# Fitting a helical minibinder to a WXG100 protein

An asparagine stood out in this binding site, a polar side chain beside a long stretch of leucines and aromatic rings. It belonged to the target, a WXG100 family type VII secretion target from Actinomycetes.

Target sequence: MALTAELSTLEALYTTLKNNVTNAYEIRTSTDRDLGNAVWETPNAEAFRAAWEQFRPHLQKFEETLAAAATDVANNHNNNAAVNGVNDAPNLAPVSPL

Starting minibinder, 94 residues: DDDDDDDDDDDLDEEALEALRNYNDHQLAFFEAIASAYAAAGDGDDDDDDEILAALANFVSANIDLLRVVAKSTGTDLSNAIRDLEDFLDEIES

That asparagine, target N20, faced helix 1 of the binder. Binder helix 2 lay along target F55, F62 and L13, and helix 3 covered the stretch from target H58 to D72. All structures and binding effects described here were computed, and none is an experimental result. Every edit was made to the binder, and target residues are always identified as such.

## Step 1: T74->Y

T74, at the end of helix 2, rested against target E6, T9 and L10. With tyrosine there, predicted binding was greatly reduced. Y74 made a hydrogen bond to target T9 but lost target L10, which suggests that the long ring could not sit where the compact threonine had.

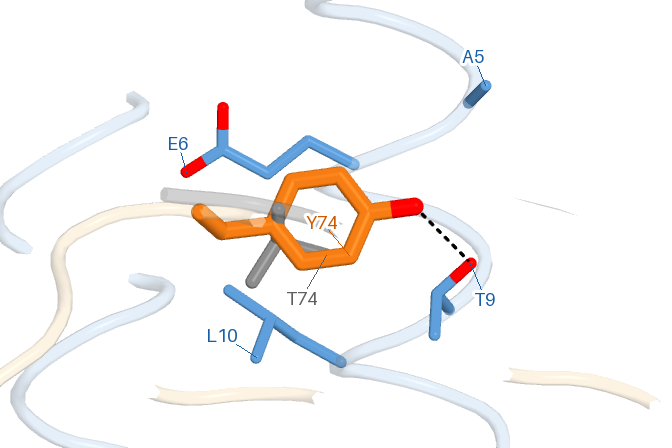
T74->Y, with the old side chain in gray, the new one in orange, and target E6, T9 and L10 in blue. The close-ups each come from a single predicted structure, whose polar contacts are dashed; the text goes by what most predictions agree on, which may be fewer bonds.

## Step 2: D43->Y/L53->I

D43 in helix 1 only grazed target N44, while L53 in helix 2 lay against target F55 and H58. Predicted binding was essentially unchanged, and the starting design was retained. Y43 found no lasting partner and I53 kept the leucine's contacts, so a differently branched hydrophobic side chain seemed to serve about as well.

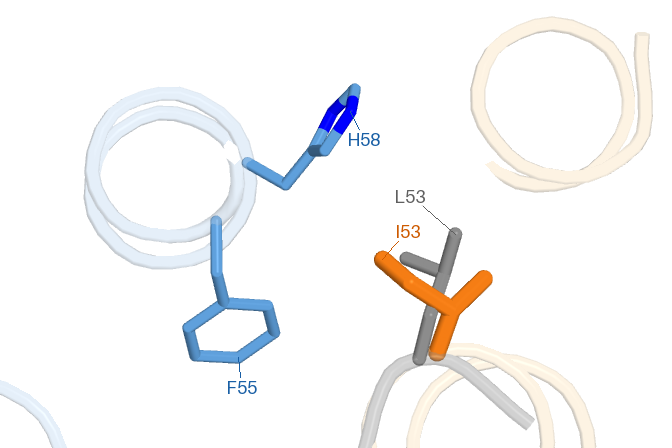
L53->I beside target F55 and H58.

## Step 3: G44->D/F59->Y

G44, in the loop after helix 1, made a backbone hydrogen bond to target N44, and F59 in helix 2 touched target F62. The pair ranked worse than the start. Y59 kept that contact and added a hydrogen bond to target N20, but D44 lost hold of the target. The loop may have needed glycine's flexibility, although neither edit was tested alone.

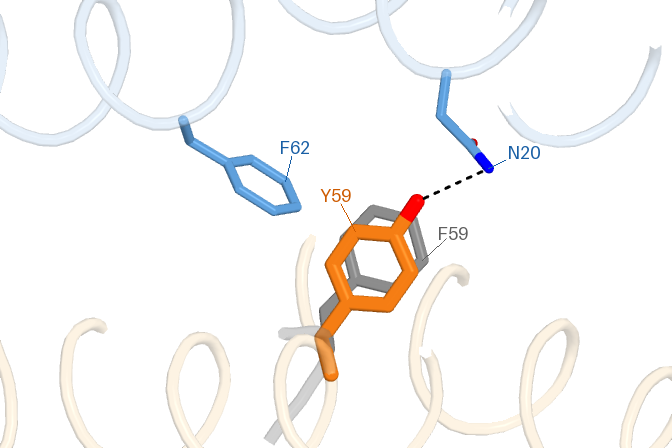
F59->Y with target N20 and F62.

## Step 4: L78->A

L78, in the loop between helices 2 and 3, sat against target V73 and N76. The alanine variant was far less likely to bind, by the model, and could not be placed reliably on the target. Cutting the side chain back to a methyl group probably removed a hydrophobic anchor for this loop.

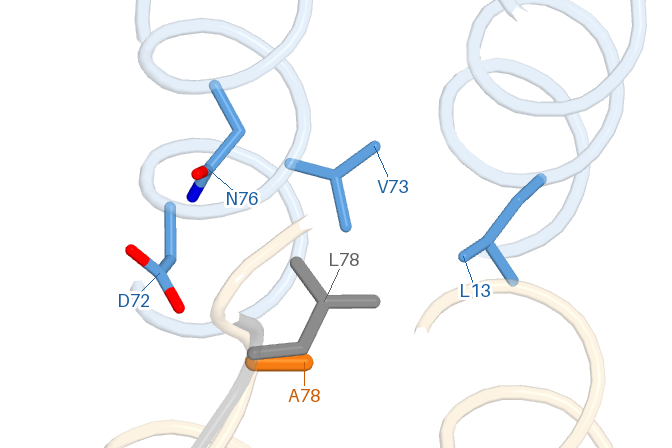
L78->A, overlaid on the earlier design's pose, near target L13, V73 and N76.

## Step 5: Y23->I

Y23 in helix 1 touched target T16 and N20 and hydrogen-bonded to the latter. Isoleucine scored below the start. It still reached target T16, but the hydrogen bonds from both position 23 and Q27 to target N20 disappeared. A hydrocarbon cannot pair with an amide, which plausibly explains the loss.

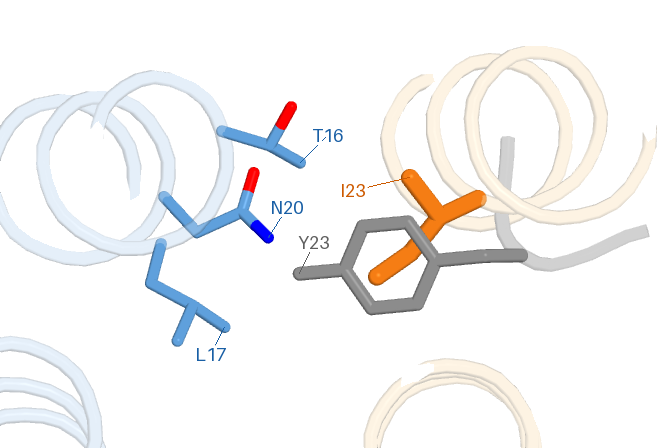
Y23->I next to target T16, L17 and N20.

## Step 6: F31->E

The ring of F31, in helix 1, covered target N23 and I27. This edit was predicted to be harmful. E31 hardly reached target I27, and the binder settled in a different pose. A carboxylate is costly to bury, so it was probably a poor partner for that isoleucine.

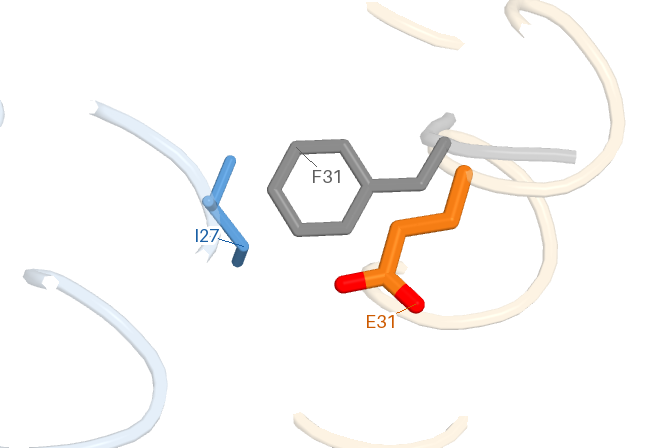
F31->E near target I27, with the old binder superimposed on the new pose.

## Step 7: G42->S/D49->V

G42, late in helix 1, had no consistent contact, and D49, early in helix 2, touched target A51. Predicted binding improved, and both edits were carried forward in the best design so far.

S42 now met target W40, and V49 reached target F48 as well as A51. Nearby, Y38 gained target L35 while losing its hydrogen bond to target D34, and D45 made a backbone hydrogen bond to target N44. Valine likely suited this nonpolar patch better than aspartate, and serine may have steadied the helix, but their contributions could not be separated.

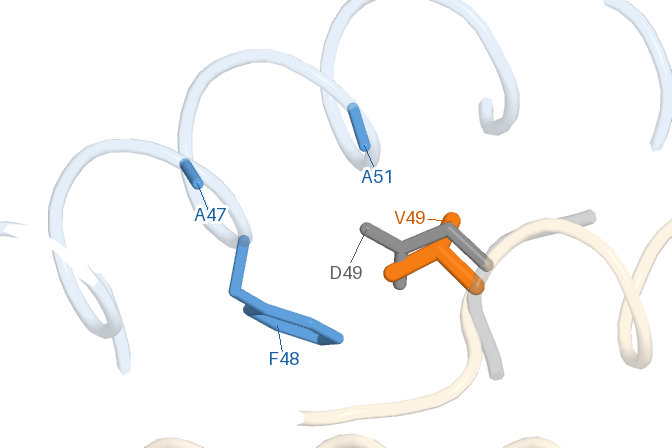
D49->V beside target A47, F48 and A51.

## Step 8: D7->R/F30->Y

D7, in the acidic N-terminal tail, had no stable partner, whereas F30 in helix 1 nestled against target F55 and L59. The variant ranked far worse than the best design so far. R7 stayed unengaged, Y30 lost target L59, and Y38 and S42 lost target W40. A hydroxyl pushed into a hydrophobic spot seems the likelier cause, though the charge reversal could have contributed.

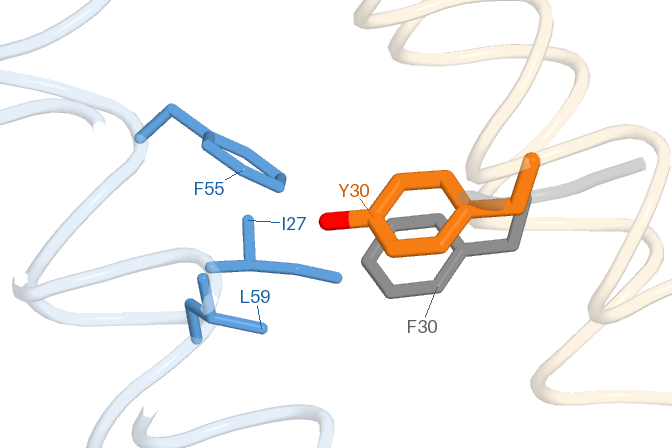
F30->Y among target I27, F55 and L59.

## Step 9: A37->G

A37 in helix 1 set its methyl group against target F48. Removing it reduced predicted binding. G37 scarcely met that ring, Y38 lost target L35, and A41 and S42 lost target W40. Glycine both leaves a gap and favors helices less than alanine does, which may be why the effect spread.

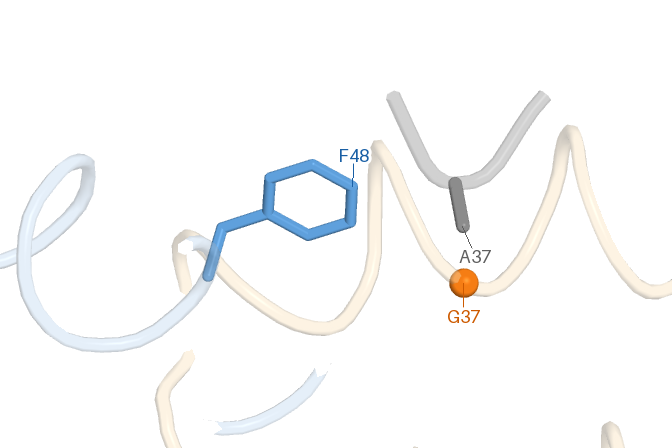
A37->G opposite target F48.

## Step 10: I92->H

I92, near the end of helix 3, leaned on target H58. Histidine scored far below the best design so far. H92 kept the contact and even added a hydrogen bond, but A37, Y38 and S42 in helix 1 each lost packing. The polar pairing may have shifted the binder at the expense of its fit elsewhere.

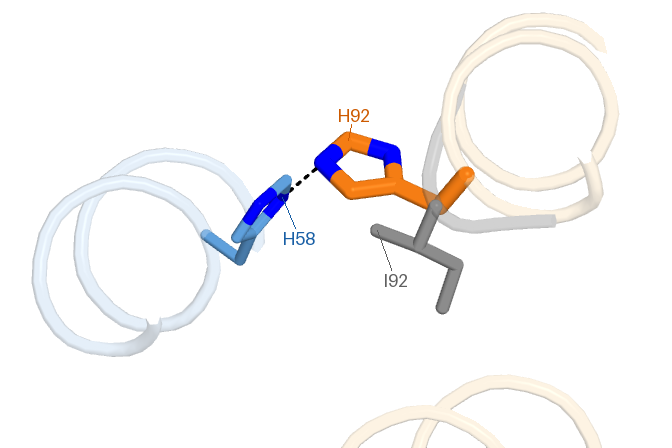
I92->H alongside target H58.

## Step 11: L67->K/E91->Q

L67 in helix 2 contacted target L13, and E91 in helix 3 only brushed target H58 and K61. Together the edits were predicted to be very harmful, and no dependable binding arrangement emerged. Placing lysine's charge against a leucine was the more obvious suspect, but it was not tested separately.

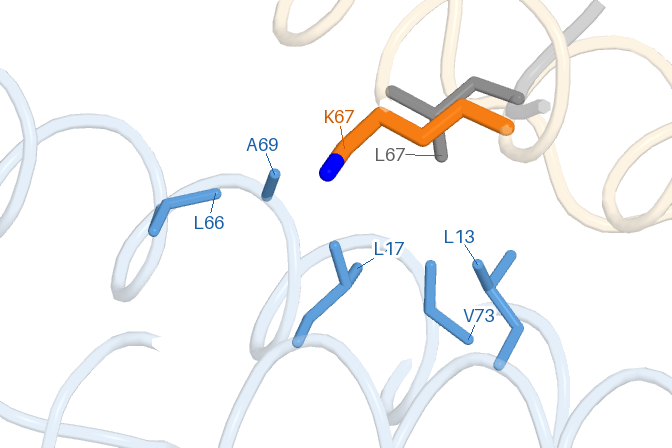
L67->K, overlaid on the earlier design's pose, among target L13, L17, L66 and V73.

## Step 12: F31->L/D45->L

In the best design so far, F31 spanned target N23, A24 and I27, and loop residue D45 made its backbone hydrogen bond to target N44. Predicted binding was sharply reduced. L31 held only target I27, and L45 lost the hydrogen bond. Both the smaller footprint of leucine and a disturbed loop could have mattered.

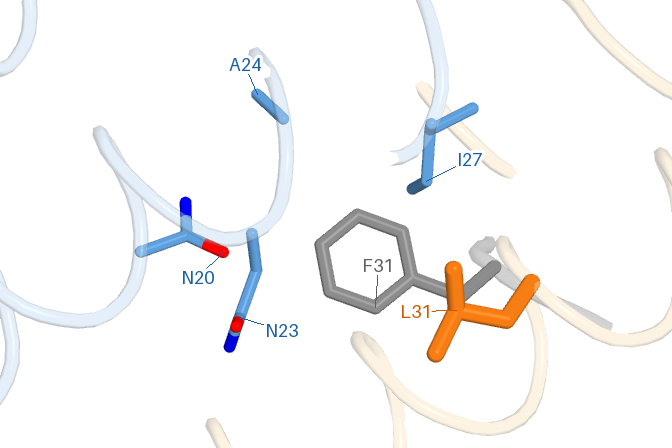
F31->L facing target N23, A24 and I27.

## Step 13: T74->N/L78->N

T74 lay against target E6, T9 and L10, and L78 against target V73 and N76. With asparagine at both positions the design ranked far worse, and its placement was too uncertain to assign contacts. In line with steps 1 and 4, this end of the interface appeared to depend on well-fitted nonpolar groups, which amides would replace poorly.

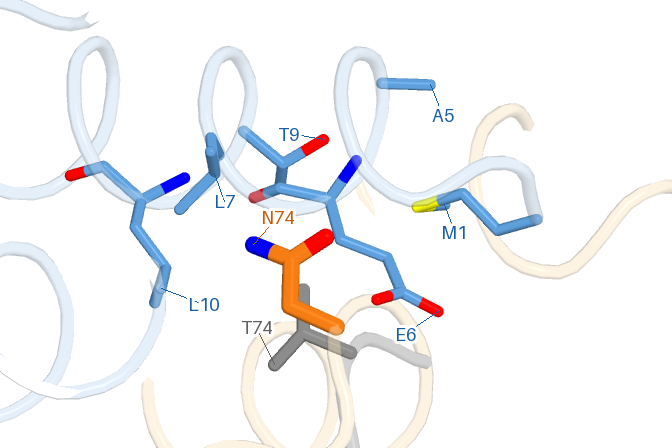
T74->N, overlaid on the earlier design's pose, beside target E6, T9 and L10.

## Step 14: N63->V

N63 in helix 2 made only glancing contact with target L17, F62 and L66. Valine was predicted to be harmless but no real gain, and it was not kept. V63 remained at the fringe of target L17 and L66, apparently too short to benefit from being hydrophobic.

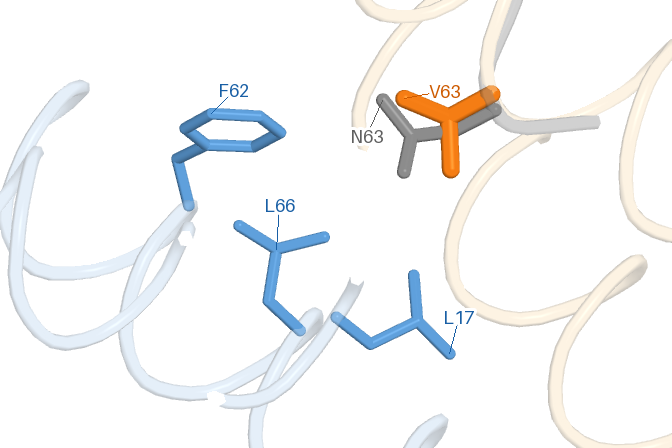
N63->V near target L17, F62 and L66.

## Step 15: Q27->E/L78->M

Q27 in helix 1 hydrogen-bonded to target N20, and L78 rested on target V73 and N76. By the model, the variant was much less likely to bind. E27 bonded to target N23 instead, while M78 kept target V73 and traded target N76 for L13. Glutamate lacks glutamine's hydrogen-bond donor and methionine is more flexible than leucine, so either edit could have been responsible.

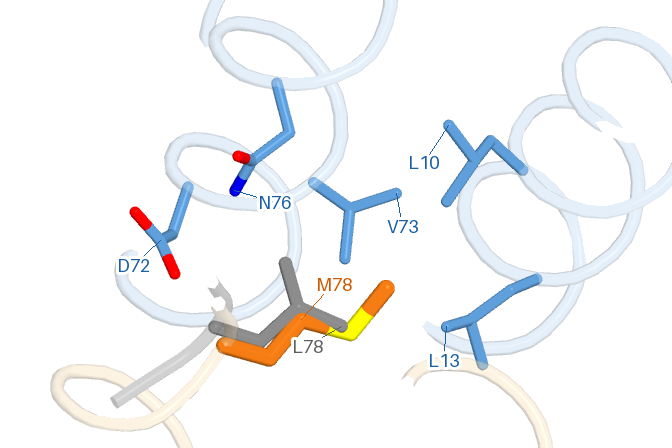
L78->M with target L13, V73 and N76.

## Step 16: Q27->T

This time Q27, the hydrogen-bond partner of target N20, was changed alone. The result scored far below the best design so far. T27 only skimmed the asparagine, and the backbone bond to target N44 moved from D45 to A41. Polarity alone seemed insufficient at position 27 without glutamine's reach.

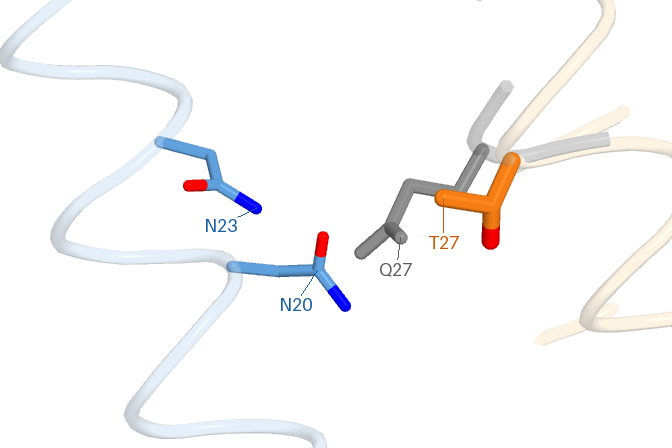
Q27->T beside target N20 and N23.

## Step 17: Q27->L/F88->K

Q27 supplied its bond to target N20, and F88 in helix 3 lay across target H58, K61 and F62. Predicted binding was greatly reduced, and the model found no convincing complex. Leucine cannot make the glutamine's hydrogen bond, and lysine would replace aromatic packing with a positive charge near target K61. Either or both may have hurt.

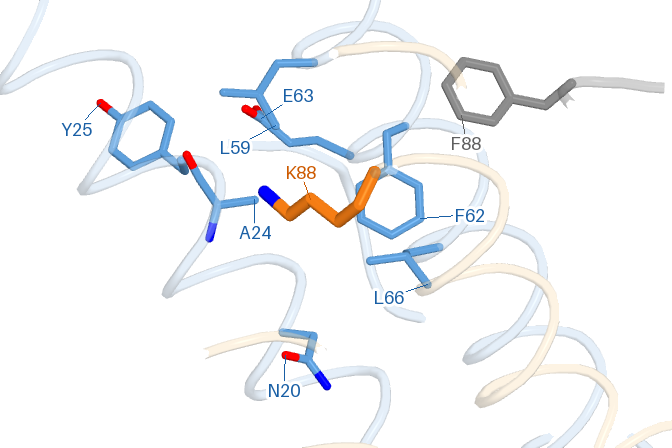
F88->K, overlaid on the earlier design's pose, with target L59, F62, E63 and L66.

## Step 18: L85->F

L85, in the middle of helix 3, touched only target T65. Phenylalanine ranked better and joined the edits from step 7 in the best design so far. F85 spread across target F62, T65, L66 and A69. The gain belonged to this edit alone, most likely because the ring filled hydrophobic space that leucine had left open.

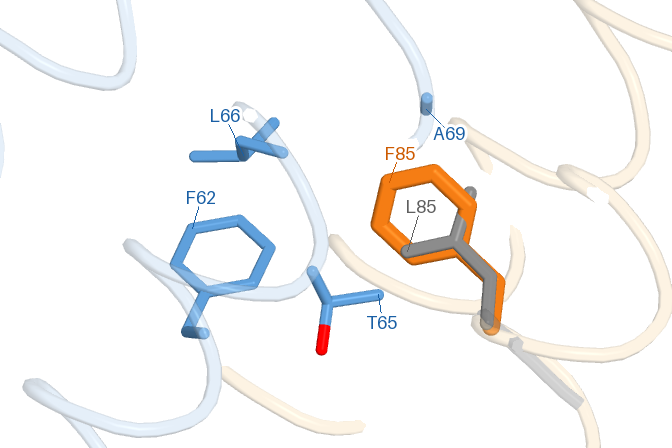
L85->F against target F62, T65, L66 and A69.

## Step 19: Y23->H/F59->Y

Y23 touched target T16 and hydrogen-bonded to target N20, while F59 lay on target F62. The pair was predicted to be helpful and was kept. H23 preserved the tyrosine's interactions, and Y59 stayed on target F62 while bonding to target N20. N63 also gained a bond to that asparagine and Y38 one to the backbone of target D34, although D77 and L78 lost target N76 and L53 lost target H58.

A fuller polar network around target N20 is the likely explanation. F59->Y had made the same bond in step 3, where the design ranked worse, so either G44->D had outweighed it or its value depended on the other edits now present.

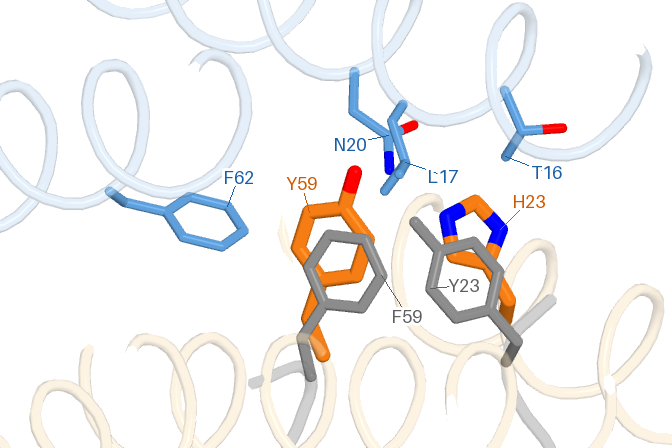
Y23->H/F59->Y around target T16, L17, N20 and F62.

## The final design

The best design overall came from step 19 and carried Y23->H/G42->S/D49->V/F59->Y/L85->F. It ranked far better than the start, and its interface was predicted with confidence.

Final sequence: DDDDDDDDDDDLDEEALEALRNHNDHQLAFFEAIASAYAAASDGDDDDVDEILAALANYVSANIDLLRVVAKSTGTDLSNAIRDFEDFLDEIES

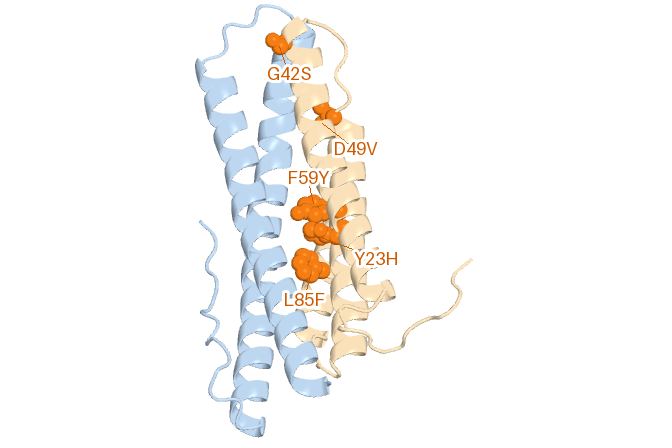
The final complex, with the target in pale blue, the binder in pale orange, and side chains that differ from the start as orange spheres.

## What this target wants from a binder

The predictions favored surrounding target N20 with hydrogen-bond partners able to reach it, here H23, Q27, Y59 and N63. Every variant that replaced Q27 ranked far worse, and a purely hydrophobic residue at position 23 was also disfavored.

Around that polar center, they favored closely fitted nonpolar side chains. Phenylalanine suited position 30 against target F55 and L59, position 31 against target I27, and positions 85 and 88 around target F62. Toward one end, compact T74 met target L10, while leucines at 67 and 78 covered target L13 and V73. Toward the other, the preferred designs had A37 and V49 on target F48, Y38 and S42 on target W40, I92 on target H58, and a glycine-containing loop beside target N44. Positions 43, 53 and 63 tolerated the replacements tried.

The predictions argued against trimming A37 or L78 and against putting charged or polar groups on hydrophobic patches, though much of the latter evidence came from paired edits. They also disfavored hydrogen bonds gained at the cost of packing, as with tyrosine at 74 and histidine at 92.